The target is an FlhC family transcriptional regulator from Chromatiaceae.

Target sequence: MSTLERHHRFALAIRLIGHHTKLSIVHAATAVRLETLRRLYREIHERPPRGGPLANSVGTVAKTRGQQAHASLFARLYLARQGPVLDQAIDYLALTDAYDLYLALLPGGSRPLLPINLAWAVASDLRSGQASFSRCPRCDVQYLLMHTGSLGLRCPICALYVRA

Starting minibinder: EEEEEIEELIEEIEKAVKYINENKMTNIRVVAIYLIMRLGDRFYRFKIYEKNGTLTIRFIFRTKKHTITLIAKFNEEKKLWDYSIEVKER

Structure prediction before any mutation:
């Protein structure tokens, strides 16, 4: 691995850690050793990294129309960078760039309704087919249909922002 | 060829802005989300800013050889978005 490639992988690791990404995901994205990632996390955040399992699917965690809207927004941003072929490996640079754009749409200082670990679950579900897009016939947006979730077929934009 | 693609994209942008104004979508964040979710296939970048007191959205779309830029400015008196579309060769 070249020095330049090592630099790019380390830079991506720092970006992901800055978003509080689970270190198992950062390791998968960068191939940086977990010991190094734990040290980076403590240097950046001045506390130990959070543990816990990865979400099985976005549908089991996103329970509200607001969460569906945010997941849909991220998914559109991610596809614009990843490209149309979804059954290949997750492009973690595309994911991170899309997440930064998603955050740019949020008011400053607020906790995002879609944390990056759920954004990763969106990318994973698109890859596996556990989520797909549907086009709203009323407002023509494309929104995320989460096949394992309990939310109905109604477009989250119409449900939240457009009356009747 | 690409000329038809550009014309179709411009038409789609104009329809989206028309929908925004007809439905009184005045919150800049909601407008940006709507534009991304409706027009995301060729979406490249956006920027939200205030210029001379005017709340402005700049959306950049791409085709093979061109950049298409939507500039939407909120008119406080009308409570509507005034807009322009620029086409530039890449």

All structures and outcomes here are computed predictions, and none comes from an experiment.

For predicted binding, Tyr19Arg is inconsequential. In the binder's first helix, Tyr19 rests against target Cys139, whereas arginine hydrogen-bonds to the backbone of target Arg138 and forms a salt bridge with Asp140. The binder's Tyr34, Met37 and Arg38 lose some packing, which may cancel the polar gains. The starting design remains the current lead.

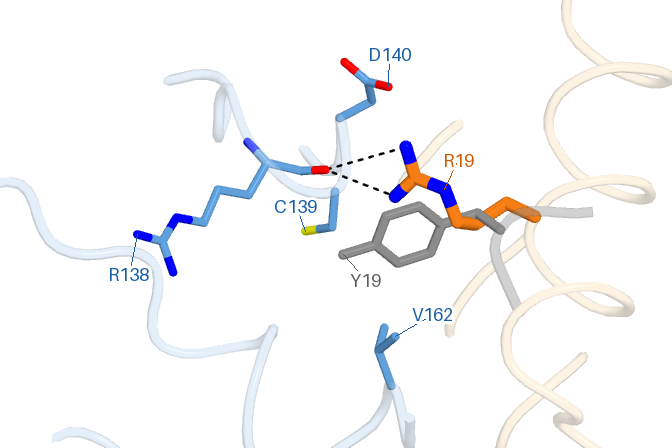
Tyr19Arg beside target Arg138, Cys139 and Asp140, with the old side chain gray, the new one orange and target residues blue. Throughout, dashed lines are the polar contacts of just the one model drawn; a bond that most other predictions lack is treated as absent in the text.

Variant Ile36Leu/Phe43Leu/Phe46Asp is modelled as a severely compromised binder and is dropped. In the current lead, these three residues cover a greasy patch formed by target Leu73, Leu77 and Leu105. The variant has no reliable docked position, so its contacts cannot be read. Putting a charge beside leucine while reshaping two other hydrophobic side chains could be costly, but no single swap can be blamed.

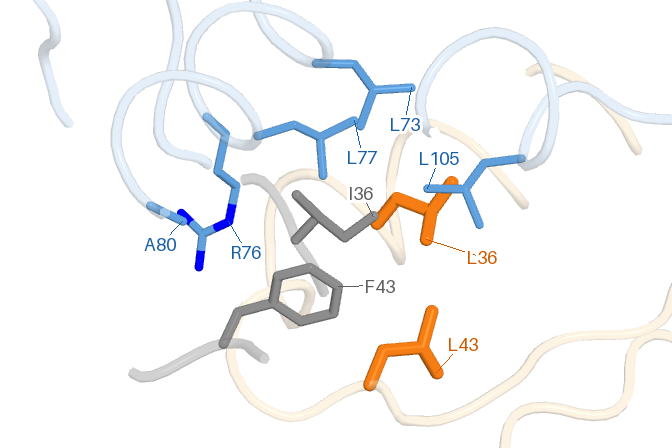
Ile36Leu and Phe43Leu, shown with target Leu73, Leu77 and Leu105.

The Asn23Gln/Met25Trp/Arg29His variant shows better predicted binding. The binder's loop residue Met25 has no lasting contact, but tryptophan lies against target Ile157 and Tyr161 and hydrogen-bonds to the latter's backbone. In the second helix, His29 trades arginine's packing against target Leu105 for a hydrogen bond to its backbone and contact with Pro107. Binder position 23 stays peripheral. The added aromatic surface is a plausible contributor, though it is not tested alone. All three swaps enter the current lead.

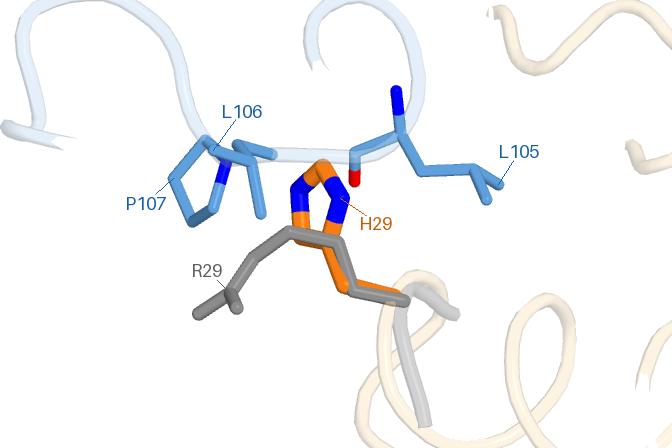
Arg29His next to target Leu105, Leu106 and Pro107.

With Arg38Glu, the target is expected to find the binder a much looser partner. Arg38, in the binder's second helix, lies along target Asp140 and Val141 and forms a salt bridge with the aspartate. Glutamate puts a negative charge there instead, and the binder's Trp25, Tyr34 and Met37 also lose contacts. Turning attraction into repulsion is the likely cause, and Arg38 stays.

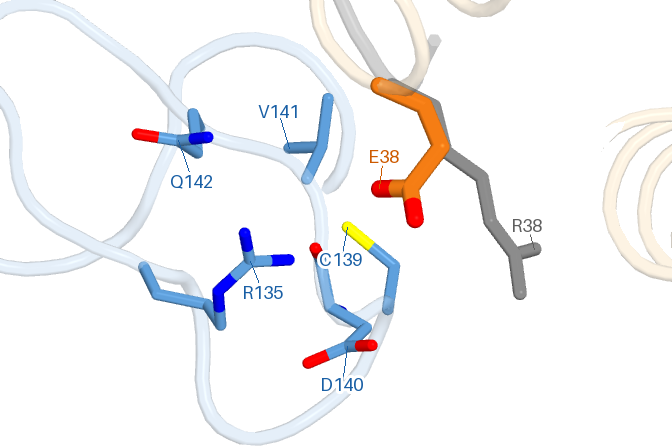
Arg38Glu facing target Asp140, Val141 and their neighbours.

Phe46Ala is beneficial for predicted binding. On the binder's first strand, phenylalanine touches target Leu101, Ala104 and Leu105, while alanine hardly reaches the surface. Other binder residues gain, however: His29 meets target Leu106, Phe43 meets target Leu101, and Ile48 meets target Leu105. Removing the bulky ring may let these neighbours settle closer. Ala46 joins the current lead.

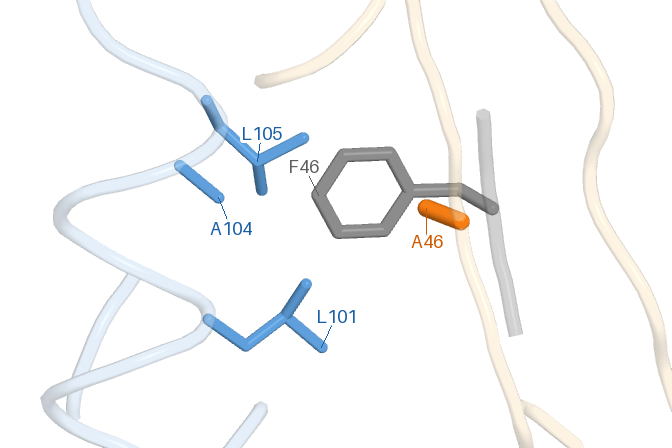
Phe46Ala opposite target Leu101, Ala104 and Leu105.

Variant Tyr19Lys/Gly40Leu/Phe43Tyr behaves as a weaker binder in the prediction. Leu40 adds bulk to the second helix against target Leu73, Arg76 and Leu77. Binder residue 43 leaves target Leu77 and Leu101 for Leu105, and Lys19 exchanges contact with target Cys139 for a hydrogen bond to the Arg138 backbone. The binder shifts, and its Trp25 and His29 lose their hydrogen bonds to the target backbone. The new contacts may come at the expense of the overall fit, and none of the swaps is kept.

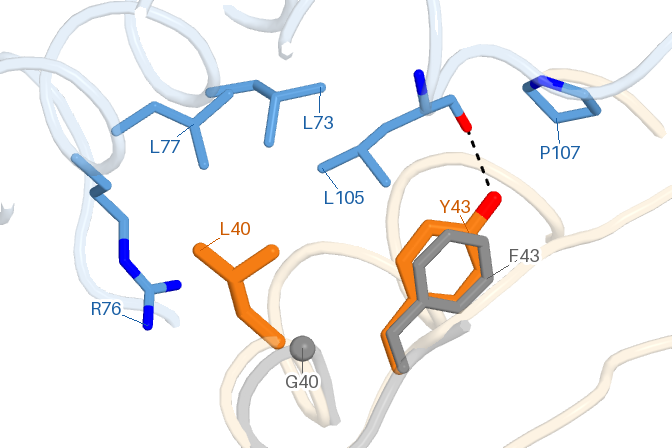
Phe43Tyr and Gly40Leu near target Leu73, Arg76, Leu77 and Leu105, with the old binder laid onto the new pose.

The Tyr34Thr/Met37Ile/Arg38His variant shows far poorer computed binding. The original second-helix trio grips the target from Cys139 to Tyr143, through packing, hydrogen bonds to the backbone and the Asp140 salt bridge. The variant docks differently, with Thr34 and His38 at target Leu105, and Ile37 at target His70, Leu73 and Pro107. This suggests that the original residues together help set the binder's orientation. The current lead stands.

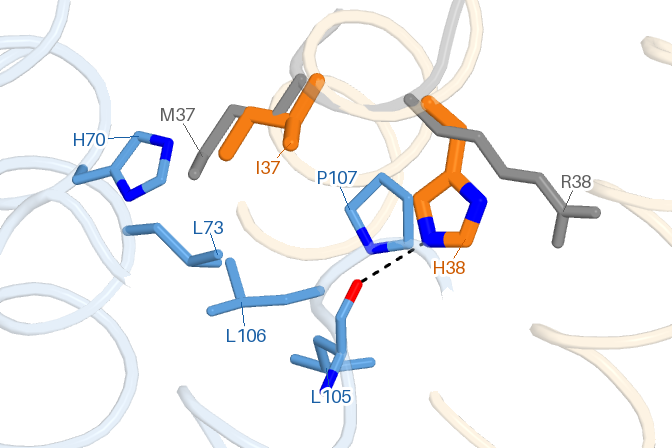
Met37Ile and Arg38His near target His70, Leu73, Leu105 and Pro107, with the old binder overlaid on the new pose.

Engineering in His29Asn/Ala32Val/Arg38Trp makes the binder a looser predicted partner. Val32 adds hydrophobic contact with target Leu105 and Leu106, but Asn29 gives up the hydrogen bond to target Leu105 and the contact with Pro107. Trp38 still touches target Asp140 without being able to pair with its charge. The polar losses seem to outweigh the extra packing, and the variant is set aside.

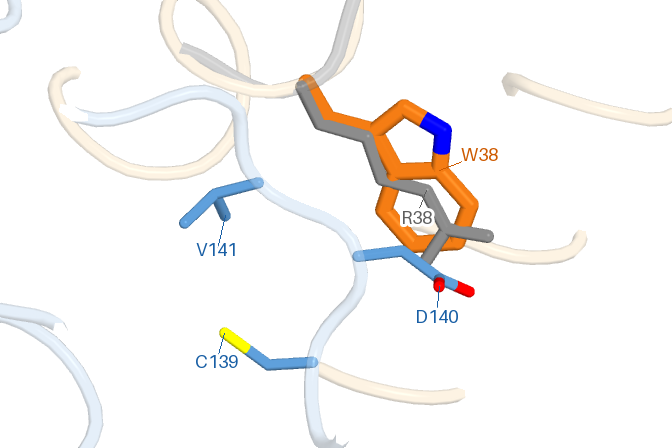
Arg38Trp alongside target Cys139, Asp140 and Val141.

Lys65Ala makes no appreciable difference to predicted binding. This binder loop position has no persistent contact with the target as either lysine or alanine, which fits the result. The current lead keeps Lys65.

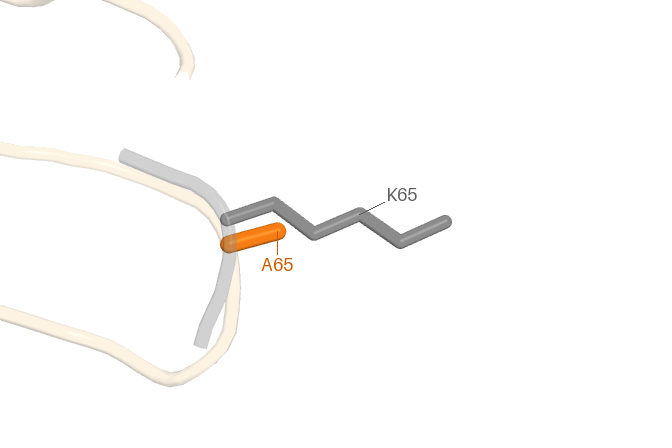
Lys65Ala, with no target residue close enough to draw.

Variant His29Tyr/Asp41Ser/Phe43Glu is modelled as roughly equivalent to the current lead. Tyr29 lies over target Leu105, Leu106 and Pro107 but lacks histidine's hydrogen bond. Ser41 loses the salt bridge to target Arg76, while Glu43 replaces contact with target Leu77 and Leu101 by a salt bridge to Arg81. Gains and losses may balance, and the swaps are not carried forward.

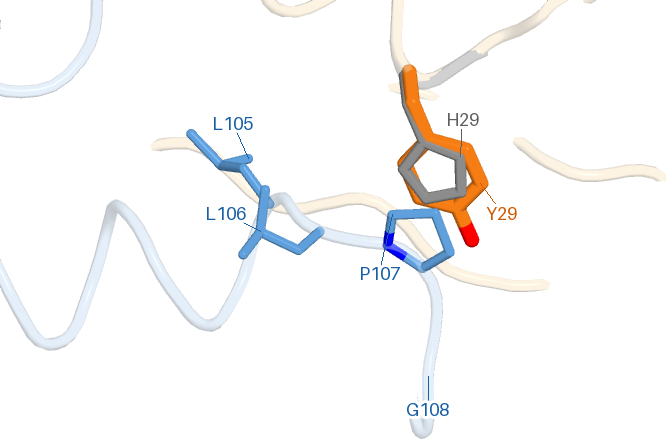
His29Tyr beside target Leu105, Leu106, Pro107 and Gly108.

The Gln23Asn/Met37Leu/Ile48Val variant shows poorer predicted binding. Leu37 keeps the backbone hydrogen bond with target Gln142 and picks up Arg76, but no longer reaches Tyr143. Val48 still touches target Leu105, and Asn23 remains marginal. The binder's Ile33 and Ile36 also lose leucine contacts. Flexible, unbranched methionine may fit this site better than leucine, although the swap is not isolated. The current lead is unchanged.

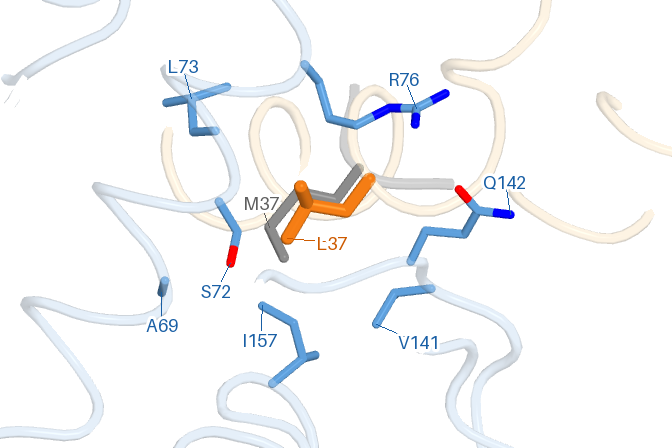
Met37Leu among target Ser72, Arg76, Val141, Gln142 and Ile157.

With Leu9Phe, the target is expected to find the binder much the same partner. Neither side chain at this first-helix position engages the target steadily, so the larger ring apparently adds nothing to the interface. Leu9 stays.

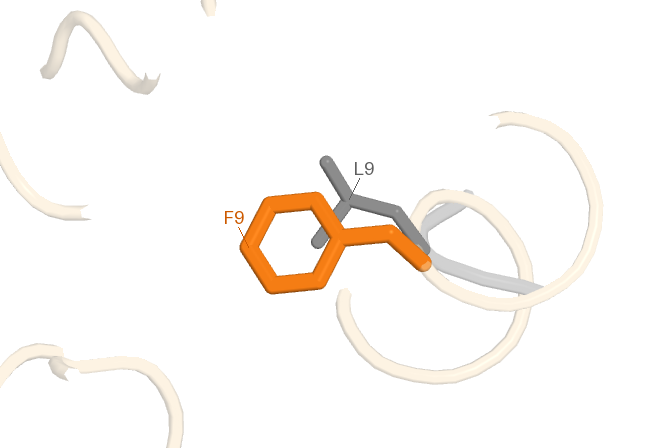
Leu9Phe, with no target residue near enough to appear.

Arg38Tyr is very harmful to predicted binding and is discarded. Tyrosine touches target Asp140 but loses the salt bridge and the Val141 contact, and the binder's Ile33 and Tyr34 lose packing too. Because tyrosine is neutral, repulsion is not needed for a large loss here. Arginine's positive charge and reach probably matter in their own right.

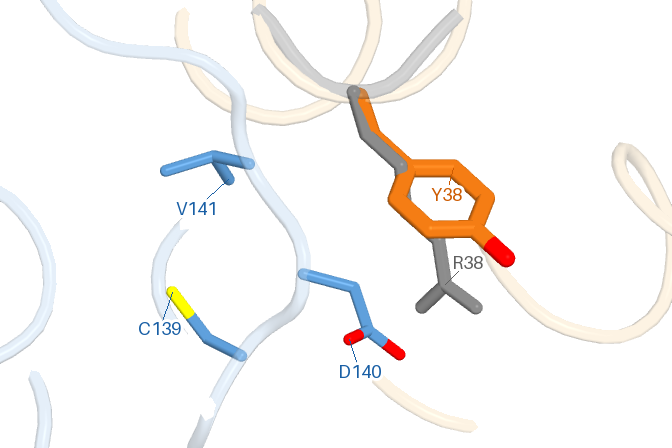
Arg38Tyr against target Cys139, Asp140 and Val141.

Variant Ile33Glu/Arg38His/Ile48Met comes out as a compromised binder in the model. Glu33 abandons hydrophobic contact with target Leu73 for a hydrogen bond to Tyr161. His38 stays against target Asp140 and Val141, but a hydrogen bond to the backbone replaces the salt bridge. Met48 maintains contact with target Leu105. The new hydrogen bonds probably repay too little of the lost packing and charge pairing, and the current lead is retained.

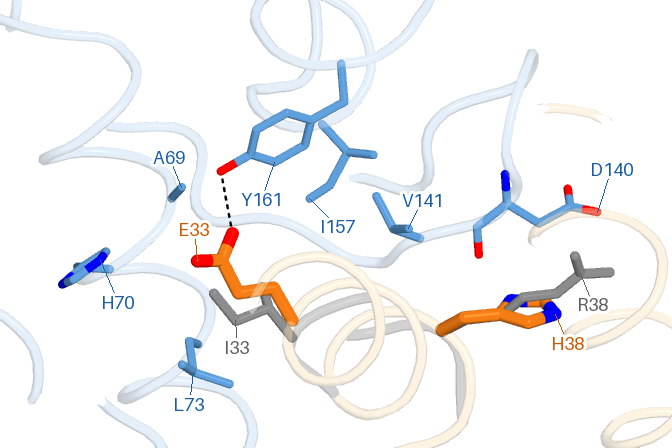
Arg38His and Ile33Glu with target Leu73, Asp140, Val141 and Tyr161.

The Arg45Asp/Ile57Val/Phe74Tyr variant shows better computed binding. On the binder's first strand, Arg45 has no steady partner, whereas aspartate forms a salt bridge with target Arg81. Binder positions 57 and 74, on the second and third strands, make no lasting target contact before or after. The Gly40 backbone gains a hydrogen bond to target Arg76, while Ile36 loses touch with target Leu105. The new charge pair is the most direct explanation, though the other swaps could act through the fold. All three are kept.

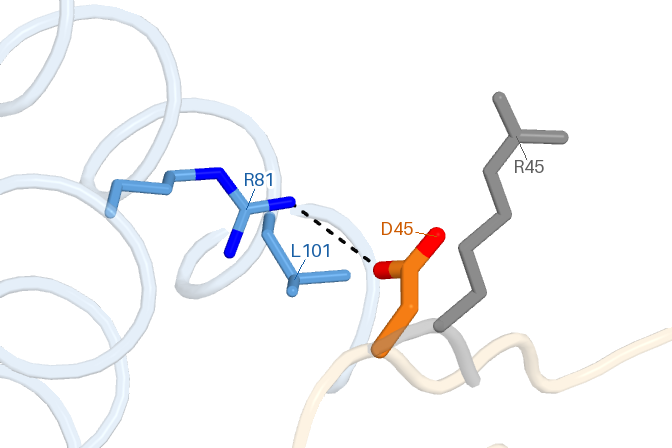
Arg45Asp near target Arg81 and Leu101.

The best design overall thus carries Asn23Gln/Met25Trp/Arg29His/Arg45Asp/Phe46Ala/Ile57Val/Phe74Tyr. It is predicted to bind far better than the start, and its interface is modelled with confidence.

Final sequence: EEEEEIEELIEEIEKAVKYINEQKWTNIHVVAIYLIMRLGDRFYDAKIYEKNGTLTVRFIFRTKKHTITLIAKYNEEKKLWDYSIEVKER

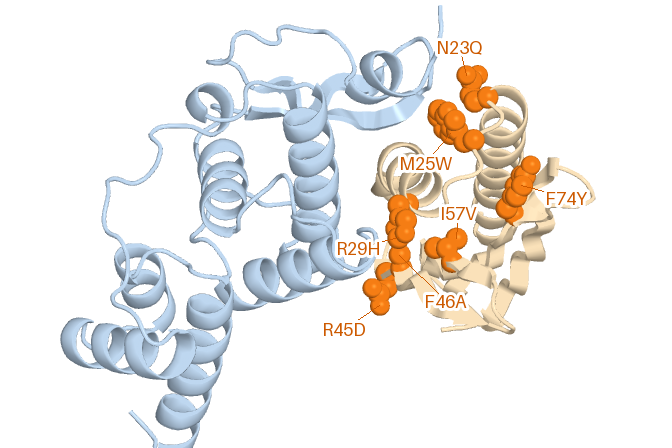
The whole final complex, with the target pale blue, the binder pale orange and side chains that differ from the start as orange spheres.

Against this target, the predictions favor a binder whose second helix carries the interface. Its hydrophobic Val30, Ile33 and Ile36 cover target Tyr161, Leu73 and Leu77, while Tyr34 and Met37 combine packing with hydrogen bonds to the backbone of target Cys139 and Gln142. The clearest preference is for arginine at binder position 38, opposite target Asp140. Acidic side chains at binder positions 41 and 45 complement target Arg76 and Arg81.

Around that core, the favored design has a large aromatic at position 25 against target Ile157 and Tyr161, a histidine at 29 bonding to the backbone of target Leu105, and a small side chain at 46. Of these, only the benefit of Ala46 is shown in isolation. The predictions argue against replacing Arg38 and, less firmly because the evidence comes from combined swaps, against branching at binder position 37, shrinking 34, adding bulk at 40, or placing acidic side chains at 33 or 46 beside the target's leucines.